The target was a putative gamma-glutamylcyclotransferase from Methylohalomonas lacus.

Target sequence: MSRYGVFVYGTLLDADLRCEVCGRSVPAAPARLPDYRRYRLRNLPYPGIVAEPGAEVVGQLLDVDARTLAALDRYEDSCYERRLLEVDSEAGRQRAYVYVIPQARRHLIDPRDWDLDRWRRWARRRG

Starting nanobody, numbered sequentially along the chain: QVQLQESGGGLVQPGGSLRLSCAASGTVFRIYPMGWYRQAPGKERELVASILPLDITYYAESVEGRFTISRDNVKNTLYLQMNSLKPEDTAMYYCRDGKSDSWGQGTQVTVSS

This is the structural model for those sequences.
């Protein structure tokens, strides 16, 4: 069974939402992505990251199988492009999939910072 | 291929209510982020409301407290309940499926005296 690293930095930092999207609980560990910066996106409730030398995104590294990777691809907005990038974790530097805003879609960037705690205060769950 | 069809628009007086529907086909509706957008003449299309898995919702500041997004995962239908309508809400309303970047044809909402 193939295993993949996936670096998450936005709504999937929420463990309940991640479990719903993945269909199961997945292992997650703190990680950092160098040379990228996280922003809000215009007219979208979730963030994006773009290449920015010297910046860093704090997030989590997920350990997933192929079925879970496919579920993540189904969840992620078409505005993202999945790339294989190097991330830093406690286990060292390793390759992981990351959903980024490509250069061609930088017009989607809202230059204000995005923040999970703010998102959690504004997002609502209803049964 | 995902197809989206909006309905429920119309002419309404200020303070009135409308319920928009968006029928979706060809998708696993529960896990996809979906949203309602609107575009008034001469303006850019703007986000009105979004819904994520677990029915986590987000609203534009201009409609918060007045509009409610919801969905029926059995019928694959997205809804927008619009209450306390104002002339500023006049626009073509579209639903969007974020995964395929699919849009419906739109349904016109007109709020006038």

All structures and binding effects were computed, and none was tested experimentally.

When p.Asp55Ile was introduced into CDR2, the predicted complex was weaker than with the starting design. The binder's Asp55 had grazed target Arg124, Arg125 and Arg126, whereas isoleucine grazed only Arg125, and binder Ile31 lost contact with target Arg74. A branched hydrophobic side chain probably suited this charged loop poorly.

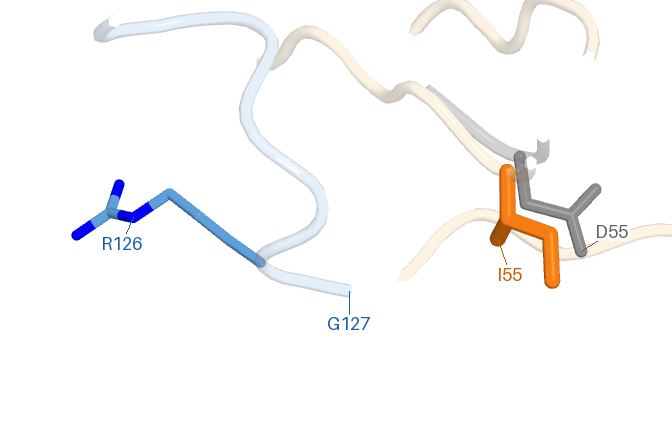
The p.Asp55Ile site near target Arg126 and Gly127, with the old side chain in gray, the new one in orange and target residues in blue. Throughout, dashed lines are the polar contacts of just the one model drawn; a bond that most other predictions lack is treated as absent in the text.

Once p.Gly98Gln+p.Ser100Leu was introduced into CDR3, the modeled interaction weakened. The binder's Gln98 kept the backbone pairing with target Ser78 and hydrogen-bonded to target Tyr46, but gave up glycine's additional bond to Ser78. Leu100 lost serine's faint contact with Ser78. Either mutation could have been responsible.

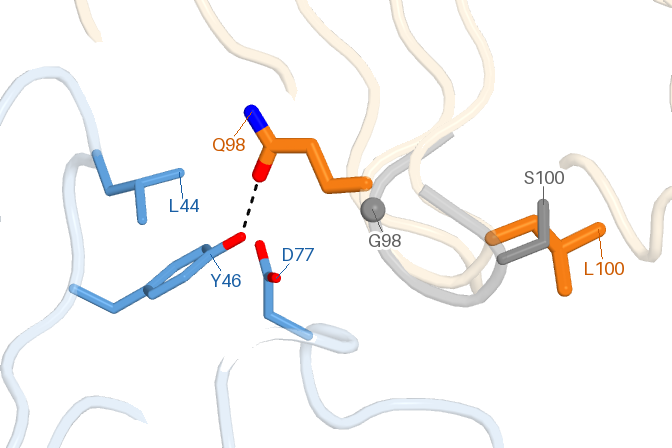
The p.Gly98Gln+p.Ser100Leu sites with target Leu44, Tyr46 and Asp77.

For p.Tyr32Glu+p.Pro53Leu, predicted affinity fell below that of the best design so far. In the binder's CDR1, Tyr32 had rested against target Arg74, while glutamate found no stable partner. In CDR2, Pro53 had nestled among target Leu17, Val21 and Tyr75; leucine met Glu20 and Val21 instead. Binder Pro33 also parted from Tyr75, suggesting a poorer fit to this hydrophobic patch.

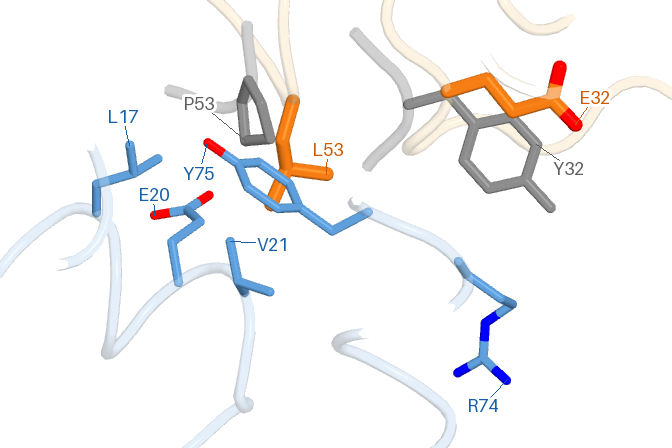
The p.Tyr32Glu+p.Pro53Leu sites with target Leu17, Glu20, Val21, Arg74 and Tyr75.

With p.Pro33Glu present in CDR1, the binder's predicted hold loosened greatly. Proline had lain against target Tyr75. Glutamate contacted and hydrogen-bonded to target Tyr46, but brought its negative charge close to target Asp77, and repulsion probably outweighed the new bond. Binder Ile31 and Pro53 also lost their respective contacts with target Arg74 and Val21.

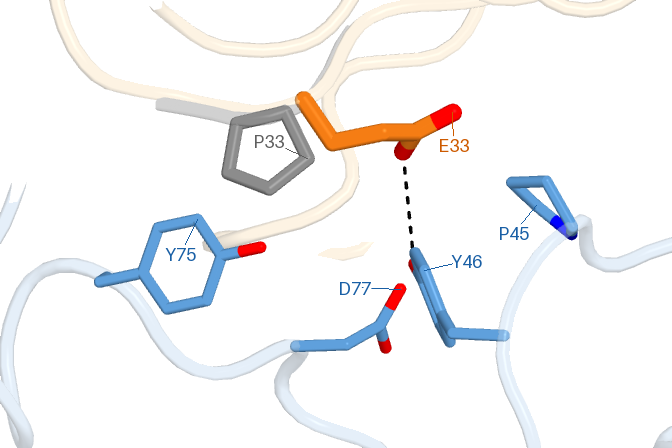
The p.Pro33Glu site with target Pro45, Tyr46, Tyr75 and Asp77.

When p.Thr57Met was introduced into CDR2, the complex was predicted to be about as tight as before. Methionine preserved threonine's backbone pairing with target Arg124 and added packing against Arg124 and Arg126, while binder Ile31 left target Arg74. The main chain seemed to matter more here than the side chain. The mutation was not kept.

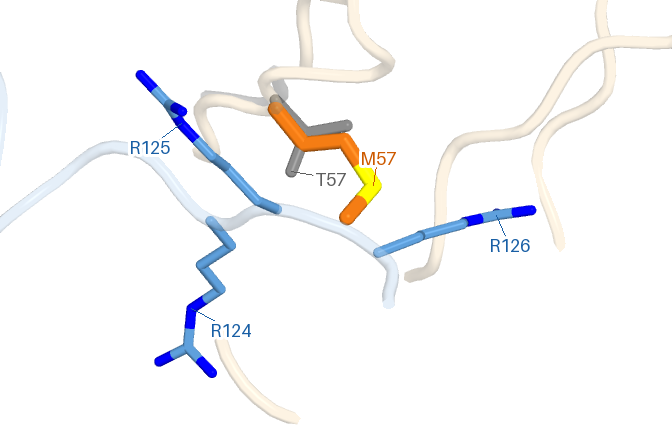
The p.Thr57Met site with target Arg124, Arg125 and Arg126.

Once p.Arg30Tyr+p.Asp55Gly was introduced, the computed interaction weakened. The salt bridge from Arg30 in the binder's CDR1 to target Glu20 became a neutral hydrogen bond with some ring packing. Gly55 still brushed the target's arginine loop, and binder Pro53 lost target Val21. Losing the charge pair was a plausible cause, although the mutations were not separated.

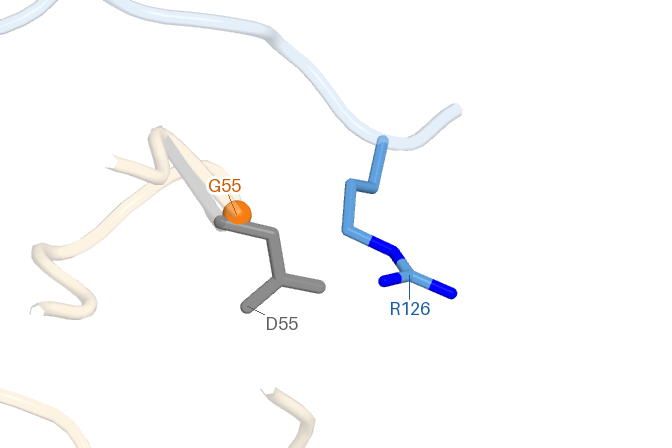
The p.Asp55Gly site with target Arg126.

For p.Arg96Phe+p.Gly98Thr, predicted affinity dropped far below that of the best design so far. The variant could not be placed reliably on the target, so its contacts were unknown. In the binder's CDR3, Arg96 had formed a salt bridge with target Asp77, which phenylalanine could not supply, and Gly98 had bonded to Ser78 through its backbone, which a branched residue may have hindered.

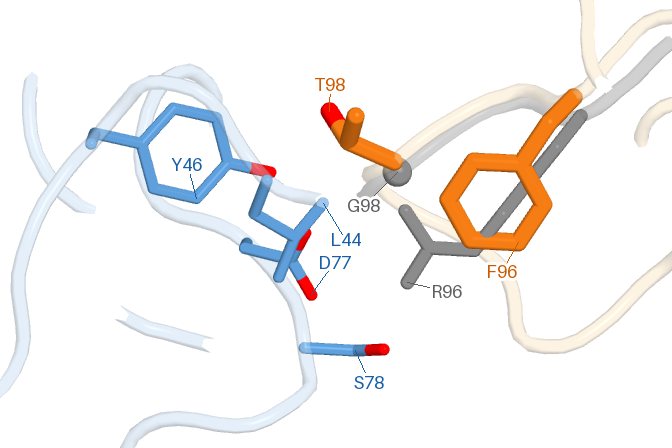
The p.Arg96Phe+p.Gly98Thr sites with target Leu44, Tyr46, Asp77 and Ser78.

With p.Asp55Ser present, the binder's modeled hold stayed about the same, and the mutation was not kept. Serine made no lasting contact with the target arginines that aspartate had skimmed, so the charge appeared dispensable. Binder Ile31 again left target Arg74, making that loss an unlikely explanation for the p.Asp55Ile result. A small polar residue seemed sufficient at position 55.

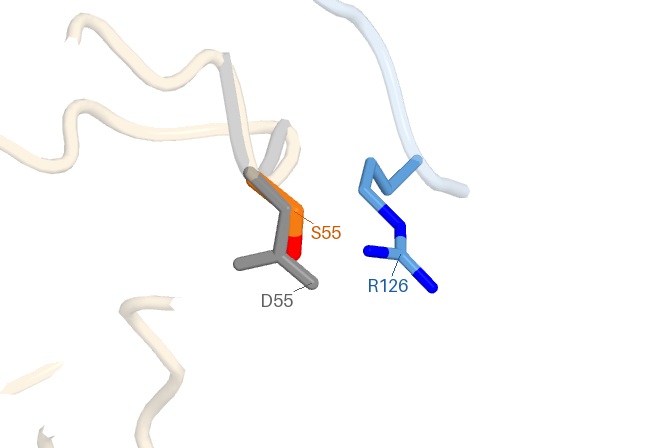
The p.Asp55Ser site with target Arg126.

When p.Pro53Tyr+p.Thr57Ile was introduced, the predicted complex was much weaker, with no dependable binding arrangement. The binder's Pro53 had fitted against target Leu17, Val21 and Tyr75, and Thr57 had paired with the backbone of target Arg124. Since position 57 had tolerated methionine, crowding by Tyr53 was the likelier cause, though isoleucine may have contributed.

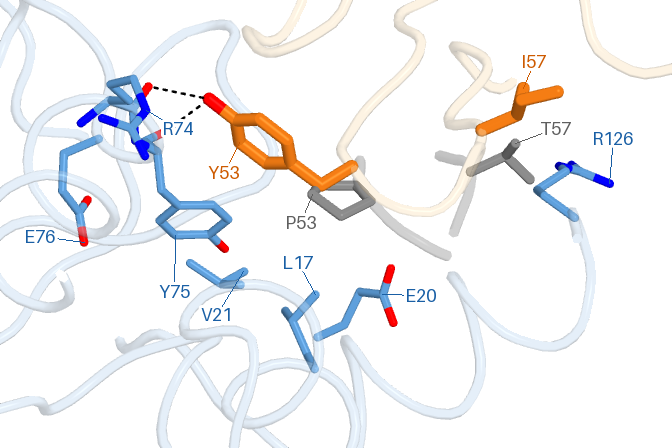
The p.Pro53Tyr+p.Thr57Ile sites with target Leu17, Glu20, Val21, Tyr75 and Arg126.

Once p.Ser50Arg was introduced into CDR2, the modeled interaction weakened sharply, and the binder's position on the target became uncertain. Its Ser50 had sat against target Pro45. A long, charged side chain probably could not be accommodated where that small one had fitted.

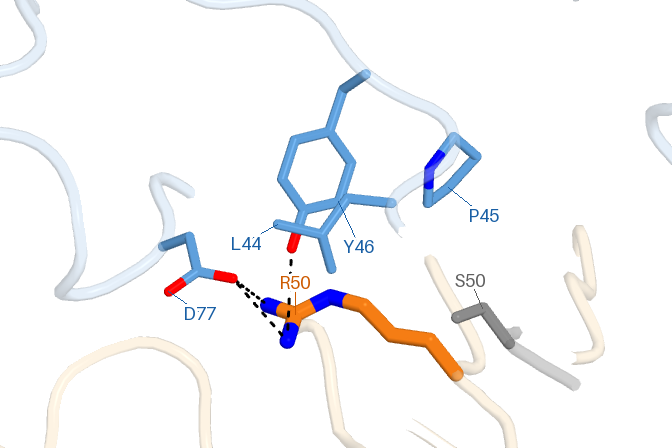
The p.Ser50Arg site with target Leu44, Pro45, Tyr46 and Asp77.

For p.Gly98Asp, computed affinity was lower than for the best design so far. Aspartate hydrogen-bonded to target Tyr46, but lost glycine's backbone bonds to Ser78 and sat near the like charge of Asp77. Elsewhere, binder Glu64 gained a salt bridge to target Arg124, and binder Ile31 left target Arg74. Together with the glutamine and threonine variants, this suggested that position 98 worked best without a side chain.

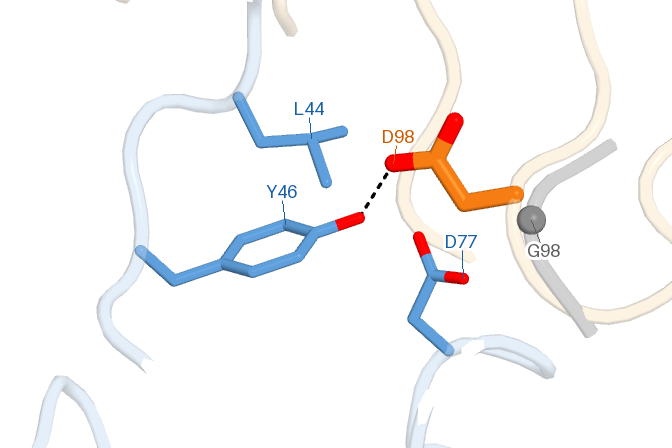
The p.Gly98Asp site with target Leu44, Tyr46 and Asp77.

With p.Ser50Gly+p.Leu54Phe present in CDR2, the predicted hold loosened. Glycine gave up the contact with target Pro45, and phenylalanine lay against target Glu20 and Val21, where leucine had met Asp16 and Glu20. Binder Glu64 gained its bridge to target Arg124, but binder Arg30 lost its bridge to Glu20, and binder Pro33 and Leu47 left target Tyr75 and Leu44, respectively. The larger ring may have displaced its neighbors.

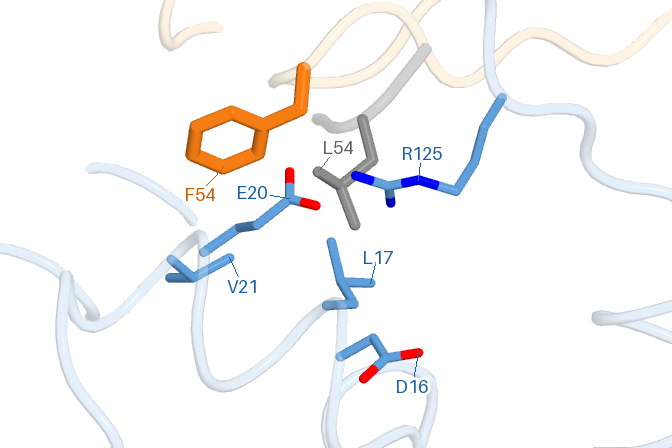
The p.Leu54Phe site with target Asp16, Leu17, Glu20, Val21 and Arg125.

When p.Pro53Phe was introduced, the modeled complex was far weaker. The ring retained target Val21 and Tyr75 but exchanged Leu17 for Glu20. Binder Arg30 lost its salt bridge to Glu20, binder Leu54 left target Asp16, and binder Pro33 shifted from target Tyr75 to Asp77. Consistent with the leucine and tyrosine variants, this site seemed to need proline's compact, rigid shape.

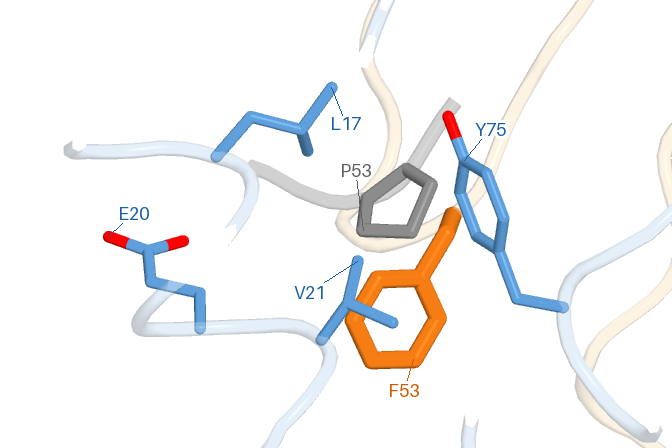
The p.Pro53Phe site with target Leu17, Glu20, Val21 and Tyr75.

Once p.Tyr32Ser was introduced, the predicted interaction strengthened, and this variant became the best design so far. The binder's tyrosine had leaned on target Arg74, which serine only grazed, so the contacts did not explain the gain. A smaller residue may have let CDR1 settle more comfortably. Glutamate here had been tested only alongside p.Pro53Leu, which could have masked its effect.

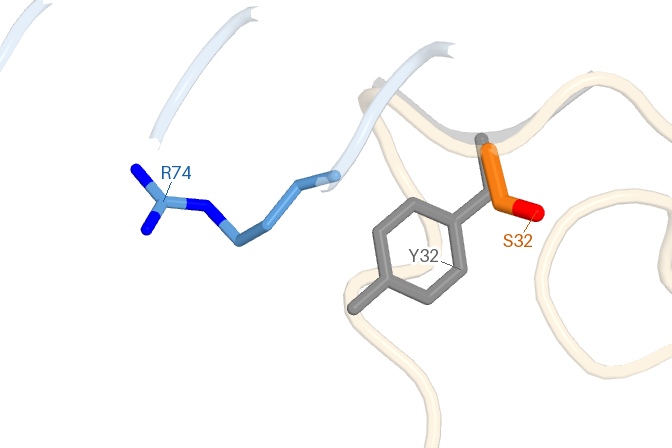
The p.Tyr32Ser site with target Arg74.

For p.Ser50Leu+p.Leu54Thr, added to the Ser32 design, predicted affinity fell steeply. Leu50 still touched target Pro45, while Thr54 met target Leu17 and Glu20 in place of Asp16 and Glu20. Binder Lys99 gained hydrogen bonds to the target backbone at Arg74 and Glu76. However, the bridge from binder Arg30 to Glu20 broke, and binder Ile31 and Pro33 lost the contacts they had by then made with target Tyr75 and Tyr46, respectively. Extra bulk at position 50 may have shifted the binder, but neither mutation was isolated.

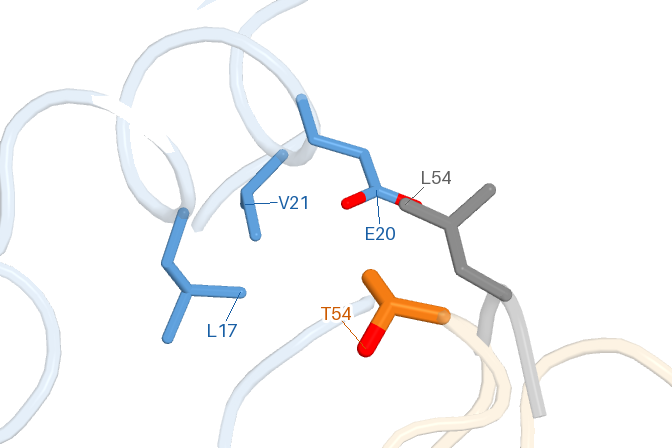
The p.Leu54Thr site with target Leu17, Glu20 and Val21, with the old binder laid onto the new pose.

With p.Leu52Ile present in CDR2, the computed hold tightened, and the mutation was carried forward with Ser32. Leucine had contacted target Tyr46, whereas isoleucine lay against target Leu17. Binder Leu54 also reached Leu17, and binder Lys99 gained packing against target Asp73. Branching closer to the backbone apparently suited this hydrophobic surface better, with no change in side-chain size.

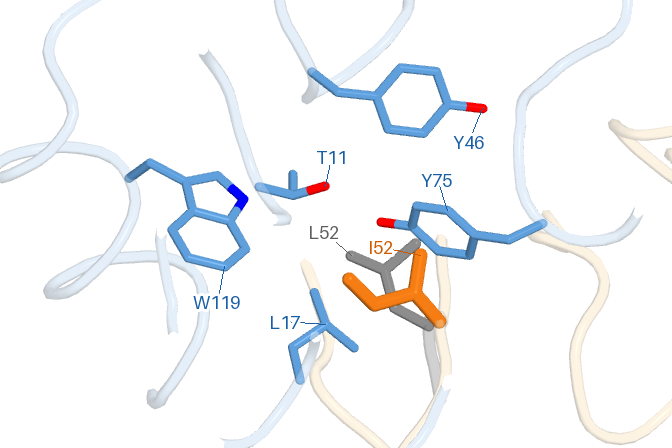
The p.Leu52Ile site with target Thr11, Leu17, Tyr46, Tyr75 and Trp119.

When p.Ile31His+p.Tyr58Phe was introduced, the predicted complex was tighter again, and both mutations joined the best design so far. In CDR1, Ile31 had contacted target Arg74 and Tyr75; histidine instead hydrogen-bonded to target Glu20 and lay against Glu20 and Val21. In CDR2, Phe58 lost tyrosine's hydrogen bond to target Trp119 but stayed among Pro45, Trp119, Trp122 and Ala123.

Binder Tyr37 gained packing against target Asn43, and the backbone of binder Tyr59 bonded to target Trp122. Binder Val28, Leu47 and Leu54 lost their respective contacts with target Arg74, Leu44 and Leu17. A polar partner for Glu20 and a fully nonpolar ring near the tryptophans could each have helped, but their contributions were not separated.

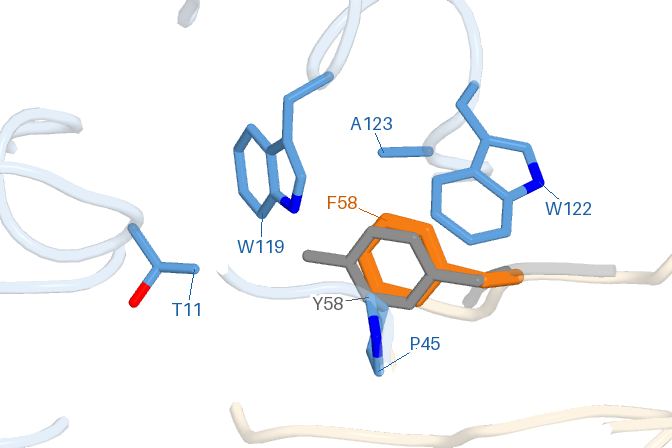
The p.Tyr58Phe site with target Thr11, Pro45, Trp119, Trp122 and Ala123.

Once p.Phe58Leu was introduced, the modeled interaction weakened. Leucine touched the same target residues as phenylalanine, while binder Leu47 gained contact with target Leu44 and binder Ile56 with target Trp119. The contacts alone did not account for the decline, but a flat aromatic ring probably filled the space beside the target's proline and tryptophans better.

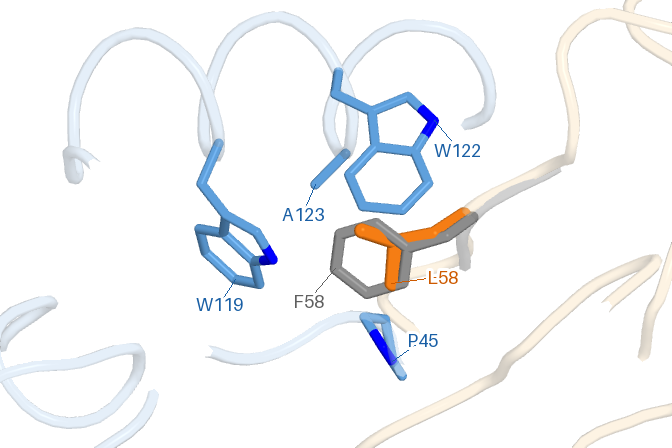
The p.Phe58Leu site with target Pro45, Trp119, Trp122 and Ala123.

For p.Arg96Leu+p.Ser100Ala, predicted affinity was far below that of the best design so far, and no reliable placement emerged. The binder's Ser100 had only skimmed target Ser78, whereas Arg96 had paired with target Asp77. Both variants lacking Arg96 fared very poorly, pointing to that salt bridge as an anchor, although each carried a second mutation.

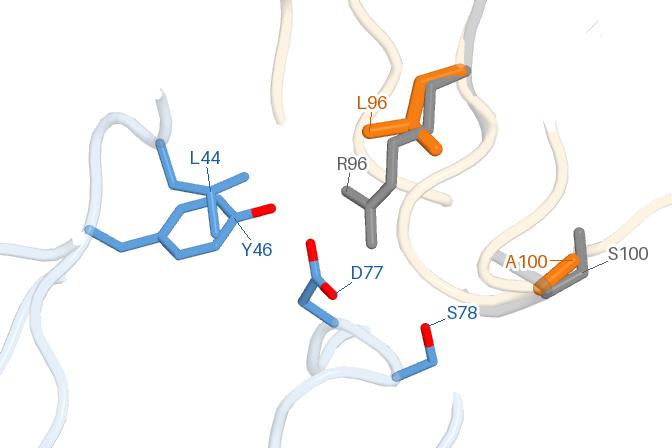
The p.Arg96Leu+p.Ser100Ala sites with target Leu44, Tyr46, Asp77 and Ser78, with the variant laid onto the earlier design's pose.

The best design overall carried p.Ile31His+p.Tyr32Ser+p.Leu52Ile+p.Tyr58Phe. It was predicted to bind far better than the starting nanobody, and its interface was modeled with confidence.

Final sequence: QVQLQESGGGLVQPGGSLRLSCAASGTVFRHSPMGWYRQAPGKERELVASIIPLDITFYAESVEGRFTISRDNVKNTLYLQMNSLKPEDTAMYYCRDGKSDSWGQGTQVTVSS

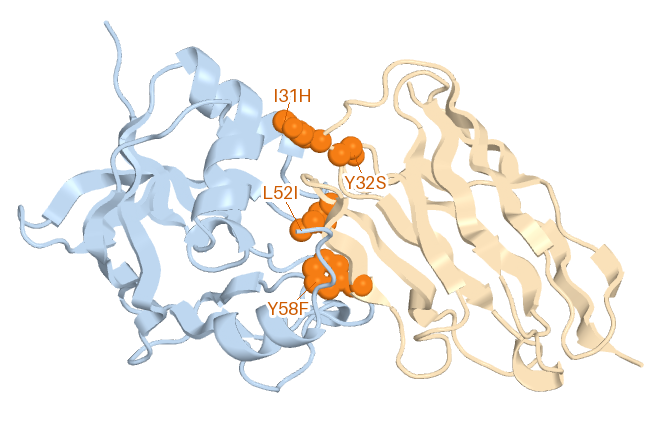
The whole final complex, with the target in pale blue, the binder in pale orange and side chains that differ from the start as orange spheres.

Overall, the predictions favored positive partners for the target's acids: binder Arg96 for Asp77, and binder Arg30, joined by polar His31, for Glu20. They favored closely fitting hydrophobic residues in the binder's CDR2, with Ile52 against target Leu17 and Trp119, compact Pro53 against Leu17, Val21 and Tyr75, and an aromatic ring at position 58 among Pro45, Trp119, Trp122 and Ala123. Small residues suited binder positions 32, 50 and 98, with serine at the first two and glycine leaving the backbone free to pair with target Ser78. Backbone bonds from binder Thr57 to target Arg124 and from the framework to target Asn43 completed the favored arrangement.

The predictions argued against acidic side chains at binder positions 33 and 98, near target Asp77, as well as added bulk at 50 or 53 and a branched hydrophobic residue at 55. Extra contacts brought no predicted benefit when a variant also lost the salt bridge to Glu20 or loosened the pairing with Ser78.